Side-chain changes in a minibinder against ClpS

The target is the ATP-dependent Clp protease adapter protein ClpS: MAETVVEEETKTSSAVDVPWNVVVHNDPVNLTAYVTRVFQKVFGYSKTRAEKHMLEVHNLGRSIVWTGARERAEAYVEQLHGYLLLSTLEKSV

The starting design is a minibinder of 93 residues: SEEAIIIAQLTEEEKELVIEALRYFVDKMEEEGKPDFSILNYLPPKAAIIAGAVMLQFAKLFLSSPTPEGKKEALEVAREGVEEMEELFKRMQ

Backbone model:
């Protein structure tokens, strides 16, 4: 007699997102107070978190400001272009 | 960027005109409750390009901040930006 196994499948689902980075690059016309405020408005970051990313842009030339699914990353890049920031999309791997 | 190249080409007089135009723009935007770009018509071409690029950022933040408190904060960010631009010009000496 075949066994009666009623097993609930593992609820873990591997929603394998290929992570995409939203990158902001330094531009001398994008002043630091403005950049900080844009990161707060676009991403909802605290002032402290927004300043960390701004300082990375200013001091290191670039910052990965968000990582996640491609469609959302593309939308963020478009929002950042709307705020006149230099932003690109890059695959993290 | 194109703006970075133009900034490097500004004369000292053109730098002074940029700062004066930015201060005027922020003051008029506060007084009128809306951006007023008319001063760009009185600037030399390179100064107008740089001042215009910065004014667009200040206007974008101001217009995207609908509450009176948000607009006051946008004006503070803009004034801090003018000071930062002035410091940049001084360090290029």
């Amino acid at each position: 007699m075949a066994e009666t196994v009623v097993e609930e499948e593992t609820k873990t689902s591997s929603a394998v997102d290929v992570p995409w980075n939203v990158v902001v690059h330094n531009d001398p016309v994008n002043l630091t107070a403005y950049v900080t405020r844009v990161f707060q408005k676009v991403f909802g970051y605290s002032k402290t978190r927004a300043e960390k990313h701004m300082l990375e842009v200013h001091n290191l030339g670039r910052s990965i400001v968000w990582t996640g699914a491609r469609e959302r990353a593309e939308a963020y890049v478009e929002q950042l272009h709307g705020y006149l920031l230099l932003s690109t999309l890059e695959k993290s791997v | 960027s194109e703006e970075a190249i133009i900034i490097a080409q500004l004369t000292e007089e053109e730098k002074e005109l940029v700062i004066e135009a930015l201060r005027y723009f922020v003051d008029k935007m506060e007084e009128e409750g809306k951006p007023d770009f008319s001063i760009l018509n009185y600037l030399p071409p390179k100064a107008a390009i740089i001042a215009g690029a910065v004014m667009l950022q200040f206007a974008k933040l101001f217009l995207s901040s609908p509450t009176p408190e948000g607009k006051k904060e946008a004006l503070e960010v803009a004034r801090e930006g003018v000071e930062e631009m002035e410091e940049l010009f001084k360090r290029m000496q």

The site on ClpS runs from a loop, Asp27 through Leu31, into a helix carrying Thr32, Ala33, Tyr34, Arg37 and Lys41, and also takes in Gly82 through Leu85. The binder faces it with helices 1, 4 and 5. Every structure and outcome here is a computed view of the interface, not a laboratory measurement. We compare each variant with the parent, meaning the best design up to that point.

We begin with Glu3→His in binder helix 1, where the glutamate rests against target Val29, close to the like charge of Asp27. On this prediction, the mutation would make binding much stronger. The histidine hydrogen-bonds to Asp27 and packs against both residues. Binder Ile50 and Ala53 also reach Val29, while Ser1 gives up its bond to Asp27. Trading repulsion for a hydrogen bond probably explains the gain, and this variant becomes the parent.

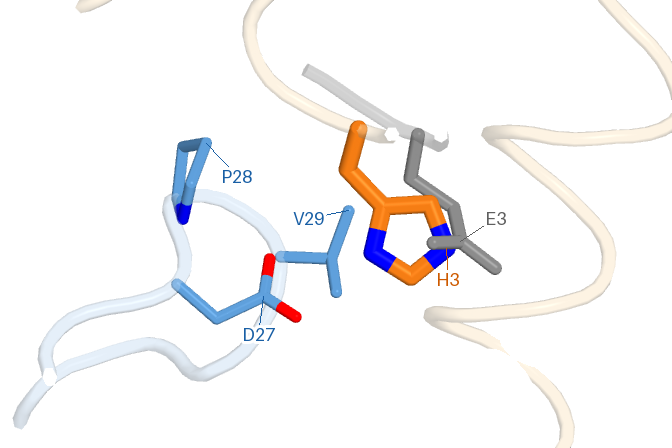
Glu3→His beside target Asp27, Pro28 and Val29, with the old side chain gray, the new one orange and target residues blue. Throughout, dashed lines are the polar contacts of just the one model drawn; the description keeps to bonds found in a majority of the models.

Ala4→Phe enlarges the next residue, which lies against target Pro28. Compared with the parent, it is predicted to roughly preserve affinity. The ring meets the same proline, as binder His3 now does too, but the extra bulk seems to add little. Alanine stays.

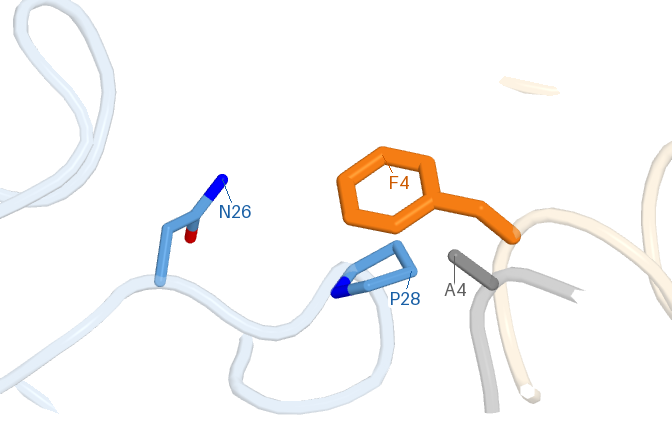
Ala4→Phe with target Asn26 and Pro28.

Glu80→Ala + Leu88→Met changes helix 5 residues that only graze target Ala33 and Pro28, respectively. In the modelled complex, this is an affinity-enhancing change. The new side chains remain just as peripheral, although binder Val54 now meets target Leu31. The contacts do not clearly explain the gain, and neither mutation can take sole credit. Both are carried forward.

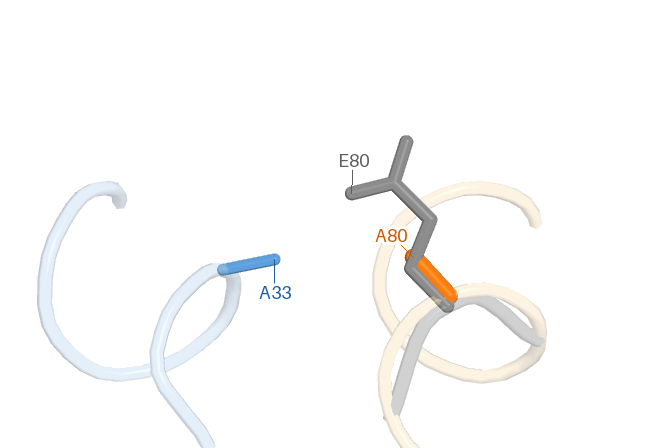
Glu80→Ala beside target Ala33.

Next is Ala4→Trp + Glu84→Tyr. The alanine touches target Pro28, while the glutamate, in helix 5, lies against target Leu31 and Thr32 and hydrogen-bonds to the threonine's backbone and side chain. The pair's predicted affinity trails the parent's by a wide margin. Tryptophan finds no stable contact, and tyrosine keeps only the Leu31 packing. The lost hydrogen bonds are a plausible cause, though either large ring could contribute.

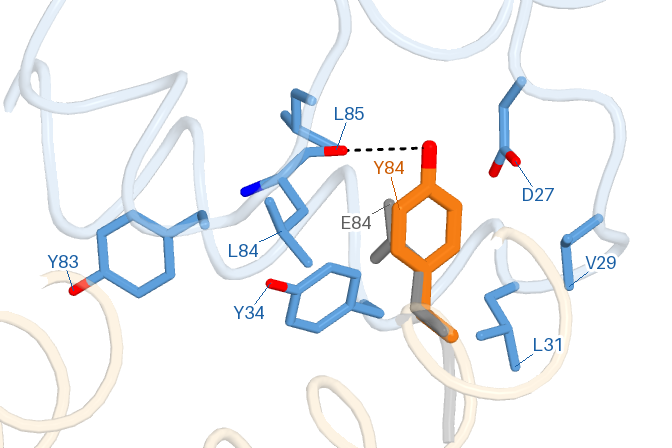
Glu84→Tyr, with the old binder laid onto the new pose, among target residues including Val29, Leu31 and Tyr34.

Ala4→Ile puts a branched side chain where alanine meets target Pro28. Once it is made, the binder is expected to grip about as tightly as the parent. Isoleucine touches the same proline without finding another partner, so the parent stands.

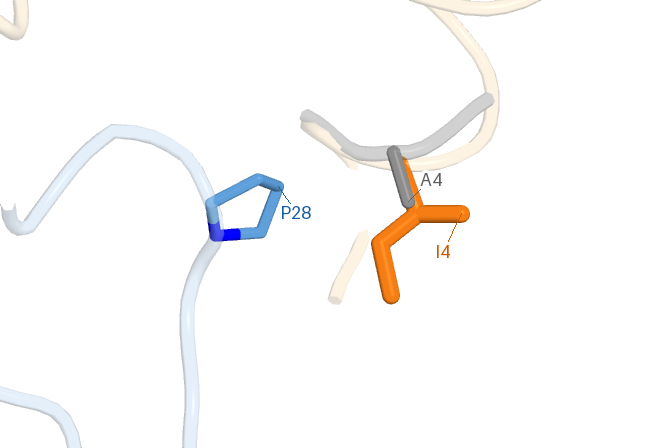
Ala4→Ile beside target Pro28.

Glu84→Gln removes the charge from the side chain bonded to target Thr32. As modelled, it appears to leave binding essentially unaffected. Glutamine keeps the hydrogen bonds and the packing against target Leu31 and Thr32, suggesting that reach and bonding matter more here than charge. The parent retains glutamate.

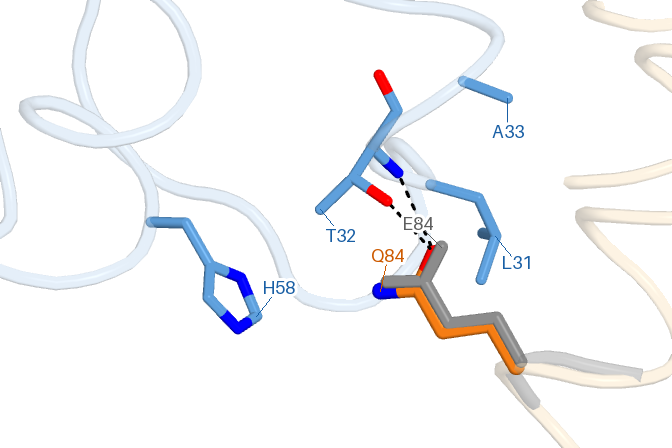
Glu84→Gln with target Leu31, Thr32, Ala33 and His58.

His3→Asn + Glu84→Asp alters the histidine that bonds to target Asp27 and lies along Pro28 and Val29, together with the glutamate at target Leu31 and Thr32. On this prediction, binding would be much weaker. Asparagine keeps the Asp27 bond but packs less extensively. Aspartate bonds to the Thr32 side chain, yet loses the backbone bond and the packing. Being a carbon shorter, it probably cannot reach as far, though the pair does not isolate that effect.

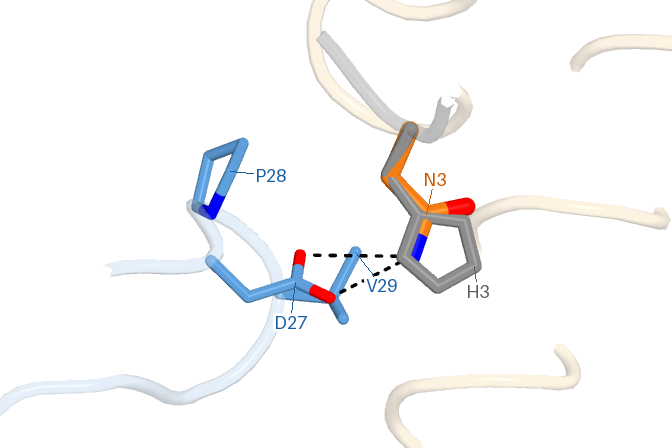
His3→Asn with target Asp27, Pro28 and Val29.

In Glu73→Trp + Val77→Ser, both in helix 5, the original glutamate forms a salt bridge with target Arg37, and the valine sits against target Ala33 and Tyr34. This variant is predicted to reduce affinity sharply. Tryptophan lies against Arg37 but cannot pair with its charge, and serine only skims Ala33. Losing the salt bridge, the nonpolar packing or both could account for the drop.

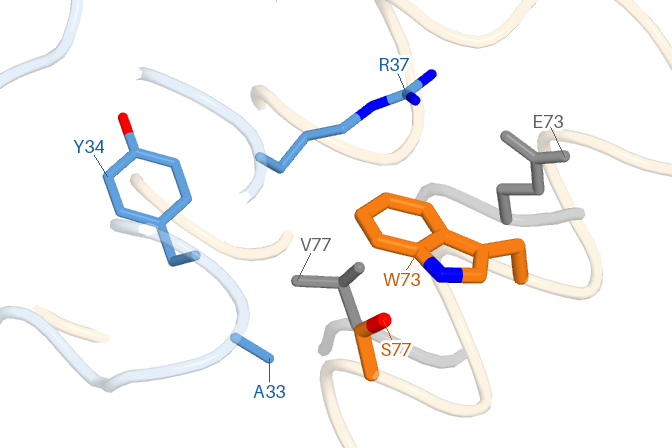
Glu73→Trp + Val77→Ser with target Ala33, Tyr34 and Arg37.

Ser1→Val + Glu73→Trp changes the same partner of target Arg37, along with the binder's first residue, which brushes target Asp27 and Pro28. In the computed complex, this is a strongly affinity-reducing change. Valine remains marginal, and tryptophan again replaces the salt bridge with packing. Since binder Val77 is intact this time, suspicion falls on the loss of Glu73.

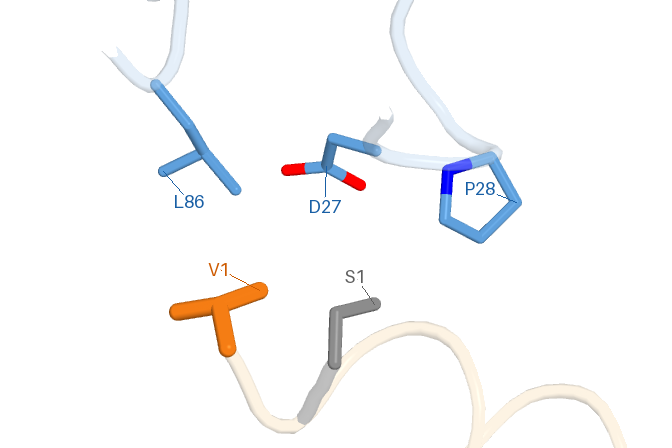
Ser1→Val with target Asp27, Pro28 and Leu86.

Now take Val77→Ile + Glu84→Leu, replacing the valine against target Ala33 and Tyr34 and the glutamate bonded to Thr32. The predicted affinity falls far below the parent's. Isoleucine touches target Ala33 and Arg37, leucine hardly reaches Thr32, and binder Gln57 loses its bond to target Asn30. A leucine side chain cannot hydrogen-bond, which likely matters, although isoleucine may share the blame.

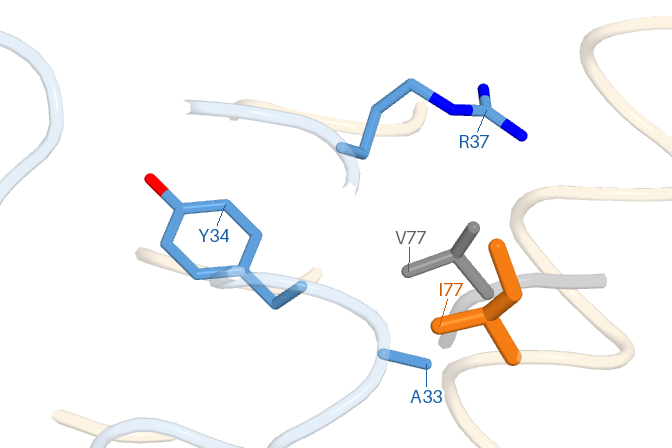
Val77→Ile with target Ala33, Tyr34 and Arg37.

His3→Lys + Gln57→Trp changes the partner of target Asp27 and a central residue of helix 4. That glutamine bonds to target Asn30 and the Val29 backbone, and contacts target Tyr34 and Leu84. With both mutations, the binder is expected to grip far more loosely. Lysine forms a salt bridge with Asp27 and tryptophan touches a broad patch, but the glutamine's bonds vanish, and binder Ile50, Ala53 and Val54 lose their hold on the target loop. The large ring may be crowding its neighbours away.

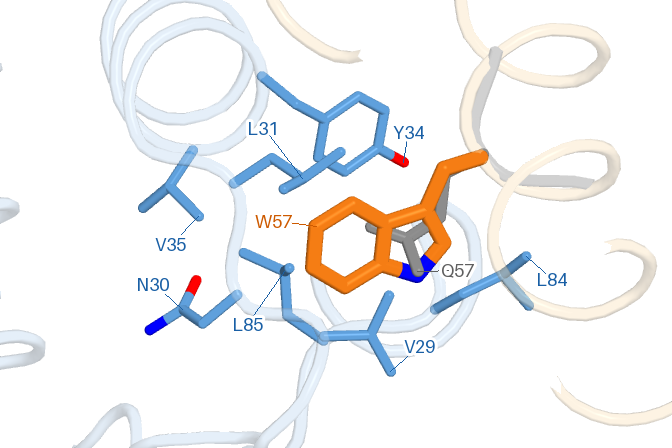
Gln57→Trp among target residues including Val29, Asn30, Tyr34 and Leu84.

Ser1→Tyr + Glu84→Leu replaces the serine loosely adjoining target Asp27 and Pro28, and the glutamate at target Thr32. The modelled pair appears to impair binding severely. Tyrosine has no lasting contact, and leucine again forfeits the Thr32 bonds. This repetition, with binder Val77 unchanged, points toward position 84.

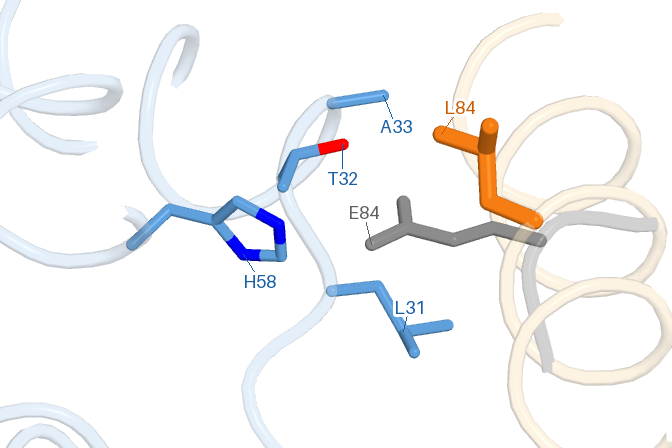
Glu84→Leu with target Leu31, Thr32, Ala33 and His58.

Met85→Leu exchanges a helix 5 residue that leans on target Leu31. On this prediction, binding would be much the same. Leucine makes the same contact, so either hydrophobic side chain seems adequate. Methionine stays.

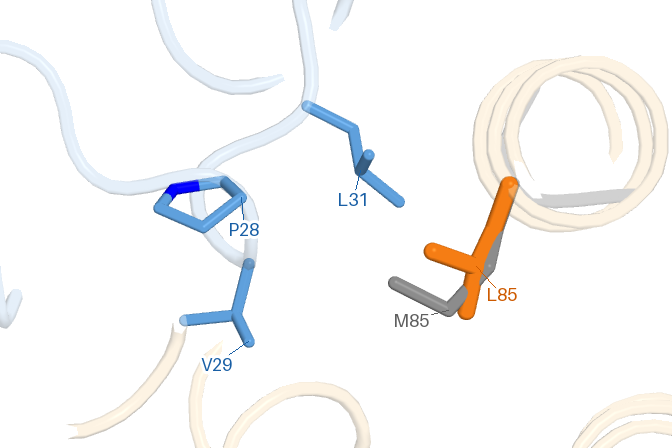
Met85→Leu with target Pro28, Val29 and Leu31.

Leu56→Ala + Phe58→Trp lies in helix 4, where the leucine grazes target Leu84 and the phenylalanine has no persistent target contact in the parent. The pair is predicted to enhance affinity. Alanine stays peripheral, and tryptophan only brushes target Leu31 and Tyr34. Nearby, however, binder Gln57 switches its backbone partner from target Val29 to Leu84, binder Lys60 meets target Gly82, and binder Ser64 bonds to target Tyr83. The helix may settle better against that stretch, though we cannot say which mutation is responsible. Both enter the parent.

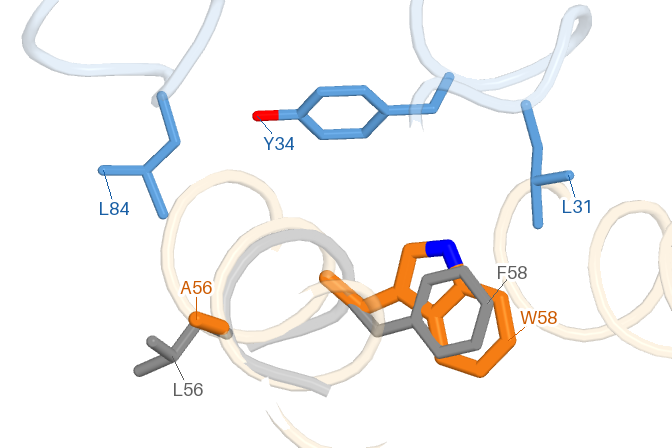
Leu56→Ala + Phe58→Trp with target Leu31, Tyr34 and Leu84.

Gln57→Arg + Met85→Asp replaces the glutamine now bonded to target Asn30 and Leu84, and the methionine on target Leu31. The change is predicted to be strongly affinity-reducing. The variant cannot be placed reliably on the target, so there are no contacts to interpret. Burying charges against nonpolar surface is one possible cost.

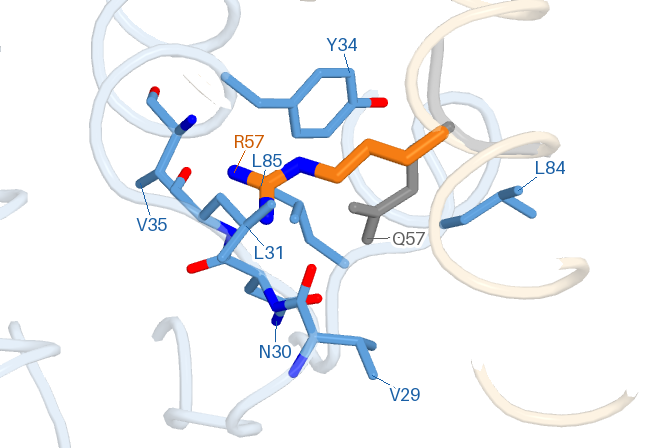
Gln57→Arg, with the variant laid onto the parent's pose, near target residues including Asn30, Tyr34 and Leu84.

Ser1→Asn + Glu84→Val returns to the serine near target Asp27 and Pro28 and the glutamate bonded to Thr32. Its computed affinity trails the parent's. Asparagine makes only glancing contacts, valine scarcely reaches target Leu31 and Thr32, and binder Ser64 loses its bond to target Tyr83. The missing Thr32 bonds again offer a likely reason.

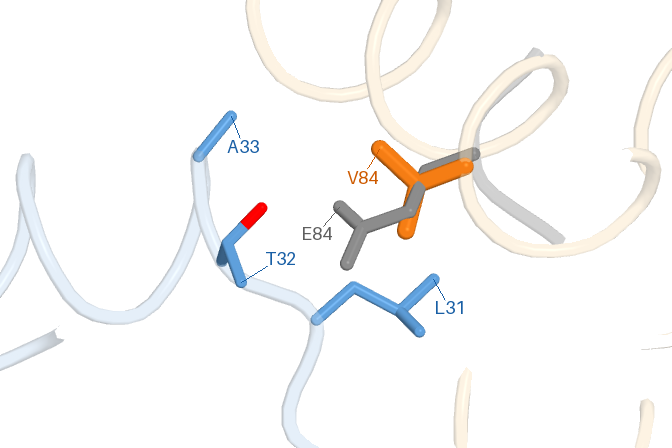
Glu84→Val with target Leu31, Thr32 and Ala33.

Leu61→Asn + Glu84→Asp changes a helix 4 leucine nestled against target Tyr34, Arg37 and Lys41, and shortens the partner of target Thr32. Once both are made, the binder is expected to hold far more loosely. Asparagine still meets Tyr34 and bonds to Lys41, but the remaining packing at that position goes, and aspartate again misses the Thr32 backbone. Leucine probably suits the nonpolar stems of Arg37 and Lys41, though its share of the effect is unresolved.

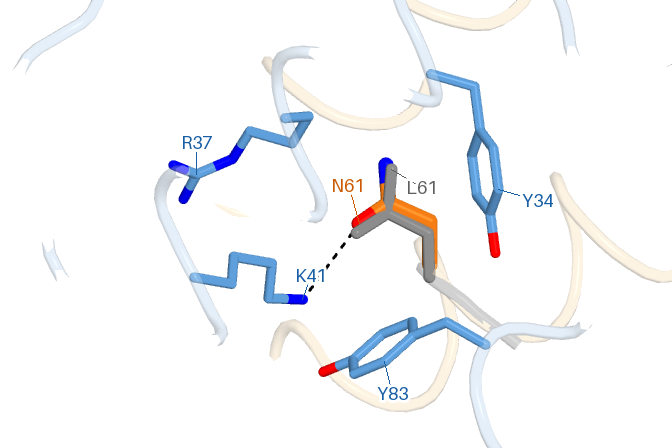
Leu61→Asn with target Tyr34, Arg37, Lys41 and Tyr83.

His3→Asn + Gln57→Met replaces the histidine bonded to target Asp27 and the glutamine bonded to target Asn30 and Leu84. As modelled, it appears to leave binding about the same, and the parent stands. Asparagine keeps the Asp27 bond, and binder Ser1 regains its own. Methionine packs against target Val29, Tyr34 and Leu84, perhaps offsetting the glutamine's lost bonds. The tolerance of asparagine here also hints that aspartate was the main liability in His3→Asn + Glu84→Asp.

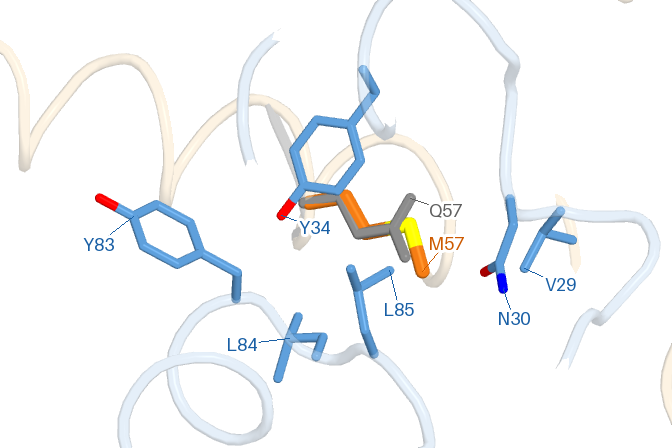
Gln57→Met among target residues including Val29, Asn30, Tyr34 and Leu84.

The best design overall carries Glu3→His + Leu56→Ala + Phe58→Trp + Glu80→Ala + Leu88→Met, and is predicted to bind far better than the start.

Its sequence is: SEHAIIIAQLTEEEKELVIEALRYFVDKMEEEGKPDFSILNYLPPKAAIIAGAVMAQWAKLFLSSPTPEGKKEALEVARAGVEEMEEMFKRMQ

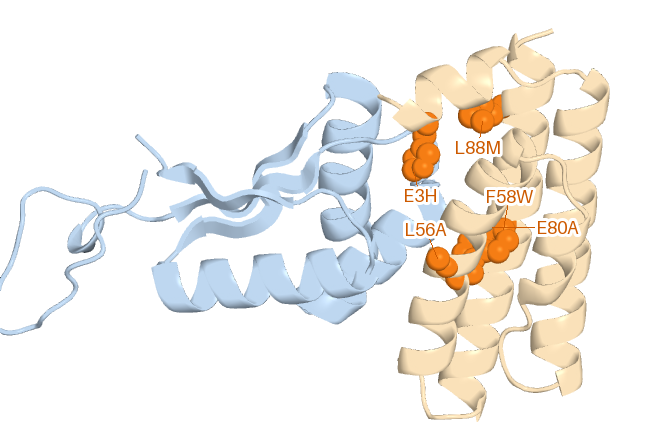
The whole final complex, with the target pale blue, the binder pale orange and side chains that differ from the start as orange spheres.

So what does ClpS want from a binder? Opposite target Asp27, the predictions favor a hydrogen-bond donor such as histidine at binder position 3. At binder position 84 they favor glutamate or glutamine, long and polar enough to bond to both the backbone and side chain of target Thr32. Paired mutations also support keeping binder Glu73 for its salt bridge to target Arg37, and hydrophobic Leu61 and Val77 against the target helix around Tyr34.

Binder position 57 seems to suit a flexible, uncharged side chain, glutamine or possibly methionine, and position 85 takes methionine or leucine against target Leu31. Alanine suffices at position 4. At the binder's margins, Ala56 with Trp58 and Ala80 with Met88 are favored as pairs.

The predictions argue against an acid at binder position 3 and, on the evidence of paired mutations, against short, nonpolar or aromatic residues at 84, tryptophan at 57 or 73, small polar residues at 61 or 77, and charges at 57 and 85.